Researcher: How does a binder hold a site that combines an exposed strand edge, which needs backbone hydrogen bonds, with greasy side chains bordered by charges? The target is a DUF3887 domain-containing protein from Bacillaceae.

Target sequence: MDYAIIGGFYVQFYKCKGLLKMDTRERFRAKTIEGFWETFNNWKEEYPEEYEETFKEGFKSEKLSIYINTVSFTITNYPDEDFIHVVIRLNFEYDDSVIGEYRMVFDYETGEVDDDIFSVY

Starting 90-residue minibinder: NESEAEASKENEKEMLELFEKAAEILMKAIGEGKISDEAIEEVQELIEDFYKDNPDFKPRVEFDKDSKTVEVEVTNLNKFKINSPDELLQ

Predicted complex (target, then binder):
């Protein structure tokens, strides 16, 4: 499954490498939220039976809310490799119950998305 | 409602500024050859000052030498919700 977020959003905001360091960091939150909605809507279209089982009485957008649960900055394989990532984790709730999470992992130095994970509980 | 949305954006901005400052301390330490106890202590002080002013966002810093990982994490204790996101795809 290819997500449409690969490449498209980066063209407008992240392609000017010499000028994008601040934009990349300021855009991590926005990119994660955009990725959530693209993934959520793809899930609805590609797995409608799971979607309908989750929202048995019909989806009502006013009952859905999201919030950032955690943000983290990690340096791994220190000191040999110094891999630096930013991880933003959203929870999404329906009718005040947490029903899933969305996590986006960024390479800190390039600002590119290394991974994202969408989970419905 | 409207005031809550502006307060949420302000809290988010301060969280991002903390993240930038903590990363700057750690990246400088790496450039100097190692992440010292003094660098971790500087991050500790930074996050304590942040938490004092932002009690809804609990920060921590950890350097685990066994896993070779340094992590700074901020947890949202009050679940400040993001306003309707549908306009991003509309």
């Amino acid at each position: 499954m290819d997500y449409a977020i690969i490449g498209g959003f980066y063209v407008q905001f992240y392609k000017c490498k010499g000028l994008l360091k601040m934009d990349t960091r300021e855009r991590f939150r926005a990119k994660t939220i955009e990725g959530f909605w693209e993934t959520f809507n793809n899930w609805k279209e590609e797995y409608p039976e799971e979607y309908e089982e989750t929202f048995k009485e019909g989806f009502k957008s006013e009952k859905l809310s999201i919030y950032i649960n955690t943000v983290s900055f990690t340096i791994t394989n220190y000191p040999d490799e110094d891999f630096i990532h930013v991880v933003i984790r959203l929870n999404f709730e329906y009718d005040d119950s947490v029903i899933g999470e969305y996590r986006m992992v960024f390479d800190y130095e390039t600002g590119e998305v290394d991974d994202d994970i969408f989970s419905v509980y | 409602n409207e005031s809550e949305a502006e307060a949420s954006k302000e809290n988010e901005k301060e969280m991002l500024e903390l993240f930038e400052k903590a990363a700057e301390i750690l990246m400088k330490a790496i450039g100097e050859g190692k992440i010292s106890d003094e660098a971790i202590e500087e991050v500790q002080e930074l996050i304590e000052d942040f938490y004092k002013d932002n009690p809804d966002f609990k920060p921590r810093v950890e350097f685990d030498k066994d896993s070779k990982t340094v992590e700074v994490e901020v947890t949202n204790l009050n679940k400040f919700k993001i306003n309707s996101p549908d306009e991003l795809l509309q």

Modeller: The binder pairs its second strand with the target's, from Asn69 to Tyr78, and lays its first helix over the target's Val71, Phe73 and Ile75. A later binder loop reaches the target's Ile66 and Tyr67. All structures and effects here come from comparing computed predictions, not from measurement.

Researcher: Tell me if E12Y compromises binding.

Modeller: It doesn't; it is predicted to strengthen it. Glu12, in the first helix, forms a salt bridge with the target's Arg29. Tyrosine gives that up, but hydrogen-bonds to the backbone of the target's Arg25 and packs against Arg25, Arg29, Ile68, Val71 and Ile88. Covering that largely nonpolar patch probably outweighs the lost charge pair. This mutant becomes the best design so far.

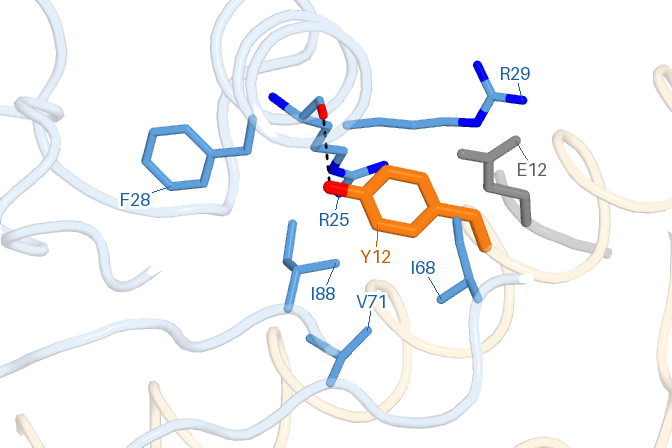
E12Y with target Arg25, Arg29, Ile68, Val71 and Ile88, showing the old side chain in gray, the new in orange and the target in blue. The close-ups each come from a single predicted structure, whose polar contacts are dashed; the text goes by what most predictions agree on, which may be fewer bonds.

Researcher: In which direction does adding V70I push binding?

Modeller: Nowhere; predicted binding stays put. This second-strand position keeps its backbone pairing and packing with the target's Ile75. The extra carbon reaches the target's Tyr78 without clear benefit, so Val70 stays.

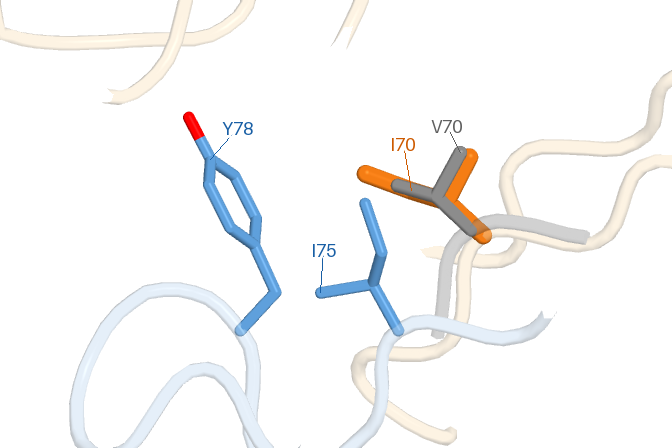
V70I with target Ile75 and Tyr78.

Researcher: Is it true that L26I/T75Y/E87L would leave binding unaffected?

Modeller: No, predicted binding drops sharply, and the mutant is set aside. In the first helix, Ile26 keeps the target's Phe73 but loses Ile75. On the second strand, Tyr75 presses against the target's Asn69 and Thr70, which threonine only grazes. Position 87, in the third helix, has no lasting contact either way. A branched residue may suit the helix poorly, or the ring may crowd the paired strands, but these effects aren't separated.

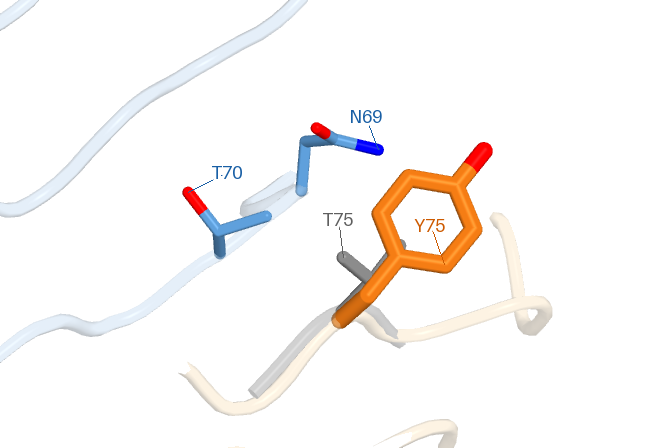
T75Y with target Asn69 and Thr70.

Researcher: Tell me if E87L alone compromises binding.

Modeller: No, modelled binding is intact, though no better, so Glu87 stays. Neither side chain settles against the target here. That points to L26I, T75Y or the combination as the cause of the previous drop.

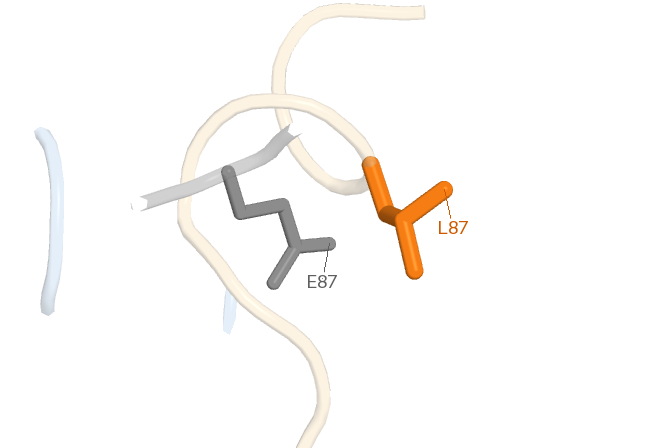
E87L, with the old binder laid onto the new pose and no target residue near enough to draw.

Researcher: Which way does F19V/V72I/N83T push binding?

Modeller: Upward, in the prediction. In the first helix, Phe19 lies against the target's Leu19, Val71 and Ser72, whereas valine meets Val71 and Phe73. On the second strand, Ile72 keeps its backbone pairing with the target's Phe73 and adds side-chain packing there. Loop position 83 has no steady contact before or after. The binder's Glu17 also gains a salt bridge with the target's Arg25.

Aliphatic side chains may fit more snugly around Phe73, though no single mutation can take the credit. All three join E12Y in the best design so far.

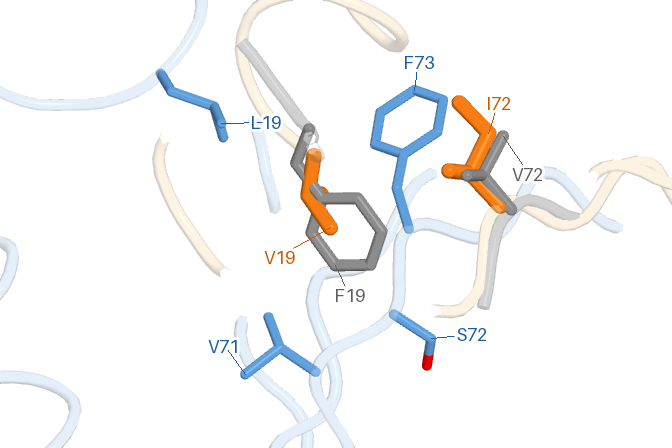
F19V and V72I with target Leu19, Val71, Ser72 and Phe73.

Researcher: Would S84A on that design leave binding unaffected?

Modeller: Yes, essentially unaffected in the model. Ser84, in the loop before the third helix, just brushes the target's Trp37, while alanine packs against it. A methyl group suits an aromatic face, but this one apparently adds little, and it isn't kept.

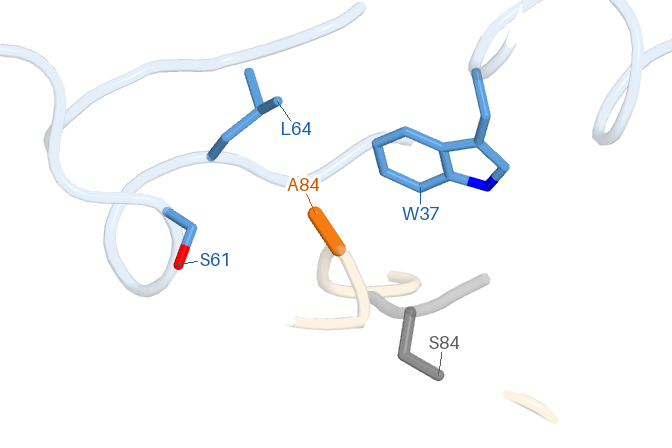
S84A with target Trp37, Ser61 and Leu64.

Researcher: Tell me if K79P compromises binding.

Modeller: No, it is predicted to hold steady. In the same loop, proline keeps the packing on the target's Tyr67 but cannot form Lys79's salt bridge with the target's Glu93. The binder's Lys81 picks up that bridge, which may compensate. Lys79 stays.

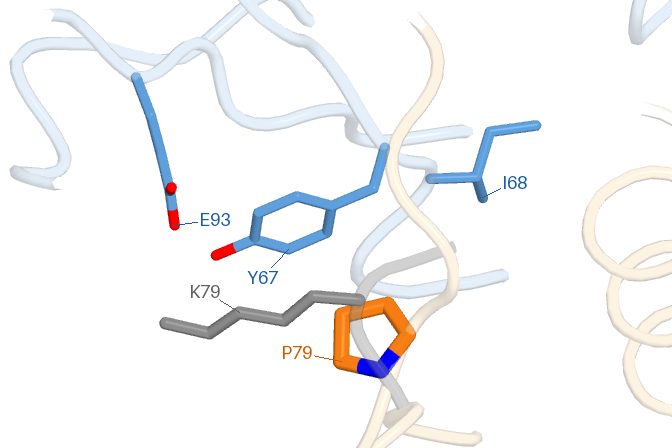
K79P with target Tyr67, Ile68 and Glu93.

Researcher: In which direction does E20K/I82T/S84A push binding?

Modeller: Downward, by the prediction, so it is dropped. In the first helix, Glu20 forms a salt bridge with the target's Arg25; lysine loses it and rests on the target's Leu20. In the loop, Thr82 keeps the backbone pairing with the target's Ile66 but loses isoleucine's packing on Ile33, Ile66, Tyr67 and Ile68. Ala84 again meets Trp37.

Since S84A alone is neutral, suspicion falls on a positive charge near Arg25, a polar side chain at a greasy patch, or both.

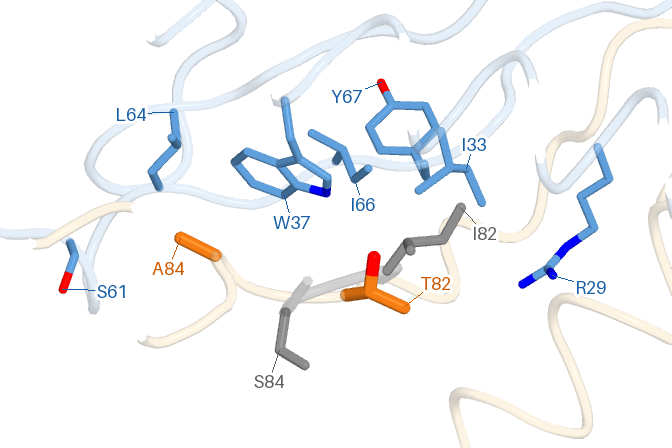
I82T and S84A with target Ile33, Trp37, Ile66 and Tyr67.

Researcher: Is it true that K9E/K79P/I82P would leave binding unaffected?

Modeller: Yes, the computed binding is about the same, and nothing is carried forward. In the first helix, Glu9 trades one like-charge neighbour, the target's Arg29, for another, Glu26. Pro79 still rests on the target's Tyr67. Pro82 loses isoleucine's packing and its pairing with Ile66, forming a backbone hydrogen bond to the target's Ser65 instead. The contacts don't fully explain this tolerance, but lost packing at 82 isn't always costly.

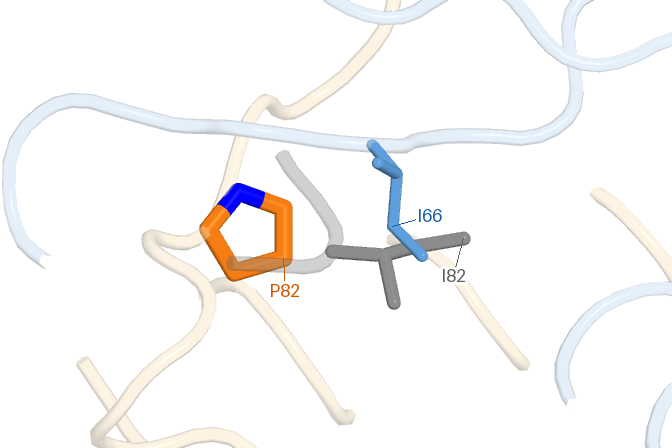
I82P with target Ile66, the old binder laid onto the new pose.

Researcher: Tell me if Y12W/A23Y/T69D compromises binding.

Modeller: Yes, predicted binding is badly compromised, and the mutant is discarded. Trp12 keeps tyrosine's contacts. Asp69, on the second strand, packs against the target's Thr76, which threonine hardly reaches. In the first helix, Ala23 touches only the target's Phe73, while Tyr23 also reaches Tyr14, Ile84 and Tyr108.

Meanwhile the binder's Leu26 and Met27 lose Phe73, and Glu17 loses its salt bridge. The big ring at 23 may wedge the helix away, although the other mutations could contribute.

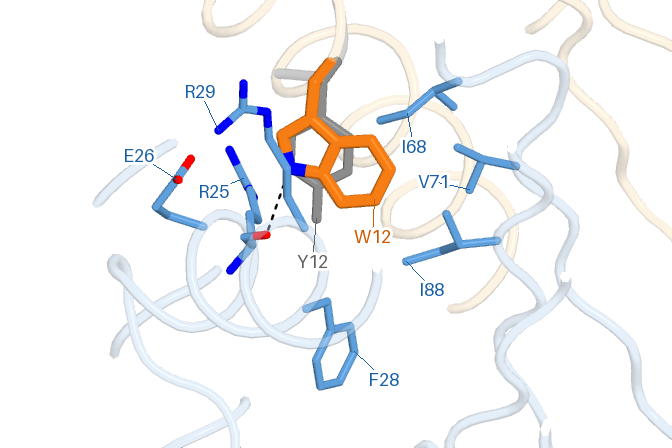
Y12W with target Arg25, Arg29, Ile68, Val71 and Ile88.

Researcher: Where does V70I push binding now that Val19 and Ile72 are present?

Modeller: Again nowhere, in the model. Ile70 keeps the target's Ile75 and reaches Tyr78, while the binder's Ile30 loses Tyr78. One contact seems to replace another, and Val70 stays.

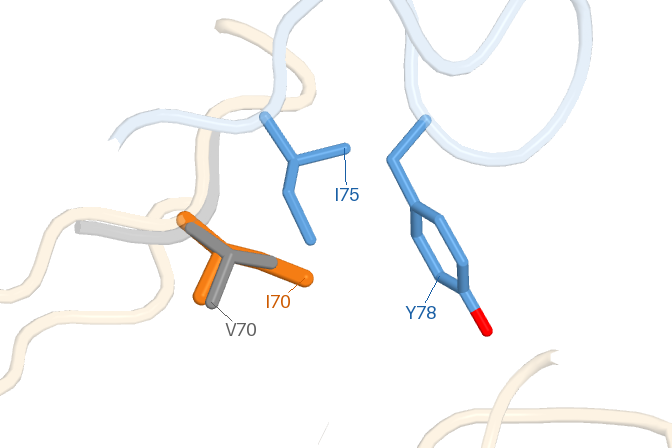
V70I with target Ile75 and Tyr78.

Researcher: Would E20Q/F63W/T75A leave binding unaffected?

Modeller: Yes, essentially, as predicted, so none is adopted. Gln20 replaces the salt bridge with hydrogen bonds to the target's Arg25 and the backbone of its Leu19. Trp63, on the first strand, packs on the target's Tyr78 as phenylalanine does. Ala75 gives up most of the contact with the target's Thr70. The negative charge at 20 thus looks dispensable.

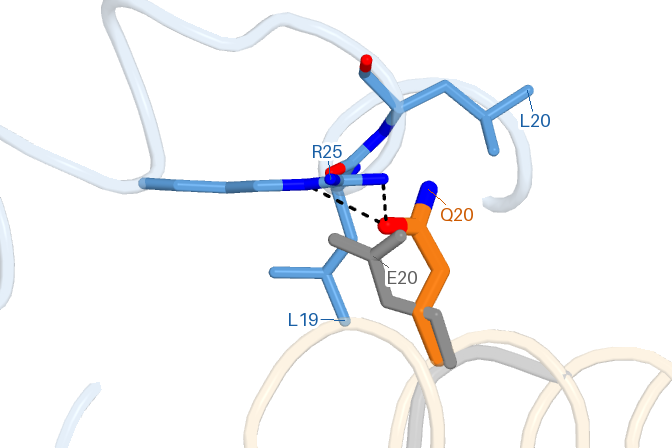
E20Q with target Leu19, Leu20 and Arg25.

Researcher: Tell me if L16M/F63Y/I82V compromises binding.

Modeller: No, predicted binding is unchanged, and so is the best design so far. Met16, in the first helix, keeps leucine's contact with the target's Arg25 and adds Val71. Tyr63 still meets the target's Tyr78, and Val82 retains all of isoleucine's partners. These swaps largely preserve each side chain's character, which probably explains the tolerance.

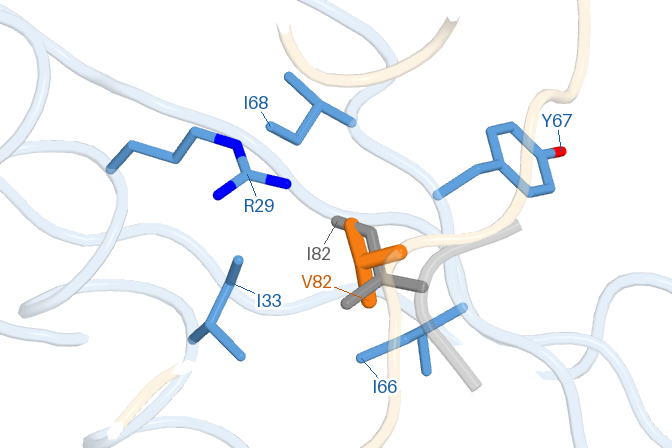
I82V with target Ile33, Ile66, Tyr67 and Ile68.

Researcher: In which direction does L16A/E20A/E71D push binding?

Modeller: It stays level in the prediction, and the mutant isn't kept. Ala16 still touches the target's Arg25. Ala20 loses the salt bridge and rests on the target's Leu20. On the second strand, Asp71 hydrogen-bonds to the target's Thr74, where glutamate packs. If E20K contributes to the earlier drop, the added positive charge is a likelier reason than the missing bridge.

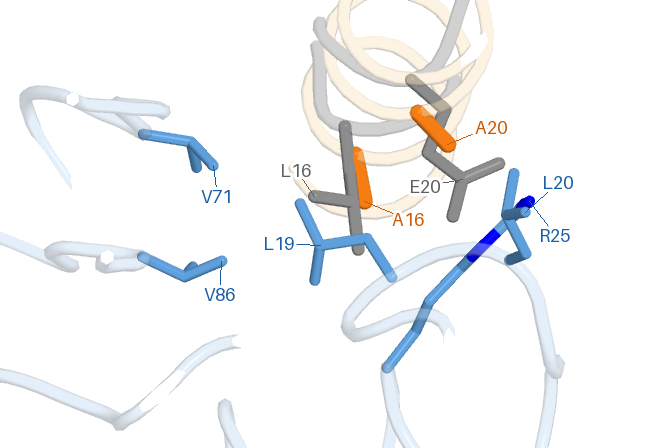
E20A and L16A with target Leu19, Leu20, Arg25 and Val71.

Researcher: Is it true that I30Y/V74Q/P85Y would leave binding unaffected?

Modeller: No, modelled binding falls, so these are left behind. Late in the first helix, Tyr30 keeps the target's Tyr78 and adds a hydrogen bond to Asp82. Gln74 keeps the second strand's backbone pairing with the target's Val71. In the third helix, Tyr85 loses proline's faint contact with the target's Trp37. The binder's Val70 also stops packing on Ile75. Bulk at 30 or polarity at 74 may disturb the fit, but the contacts single out no cause.

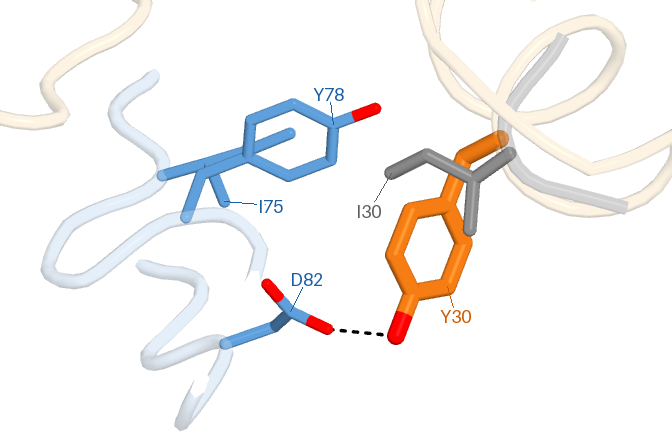
I30Y with target Ile75, Tyr78 and Asp82.

Researcher: Tell me if F63Y alone compromises binding.

Modeller: No, predicted binding is intact but not improved, so Phe63 stays. Either ring packs on the target's Tyr78, and the hydroxyl finds no evident partner there.

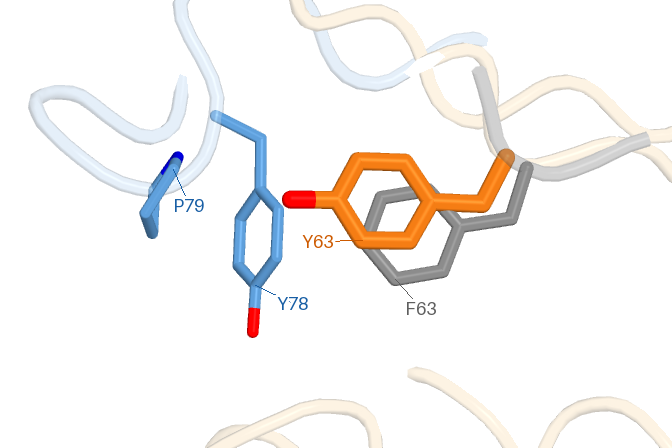
F63Y with target Tyr78 and Pro79.

Researcher: Which design is best overall?

Modeller: The one carrying E12Y/F19V/V72I/N83T. It is predicted to bind far better than the starting design, with a confidently modelled interface.

Final sequence: NESEAEASKENYKEMLELVEKAAEILMKAIGEGKISDEAIEEVQELIEDFYKDNPDFKPRVEFDKDSKTVEIEVTNLNKFKITSPDELLQ

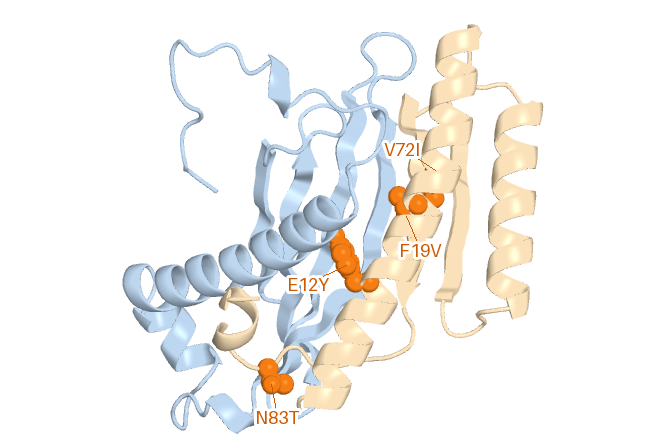
The final complex, with the target pale blue, the binder pale orange and side chains that differ from the start as orange spheres.

Researcher: What does this target want from a binder?

Modeller: The predictions favor a strand that pairs with the target's edge through binder positions 68, 70, 72, 74 and 76, beside a helix that covers the nonpolar face. They favor tyrosine at 12, reaching between the target's Arg25 and Arg29 to Ile68, Val71 and Ile88. Around the target's Phe73, they favor Val19 and Ile72 as a pair, with small Ala23, Leu26 and Met27. Position 63 accepts any of the three aromatics tried against Tyr78, and isoleucine or valine at 82 covers the patch around the target's Ile66. The salt bridges from 20 and 79 appear optional.

The mutations to avoid are less certain, since each comes in a group: large rings at 23, 30 or 75, isoleucine at 26, lysine at 20 near the target's Arg25, and polar replacements at 74 or 82. On this site, the predictions reward a close fit more consistently than added contacts.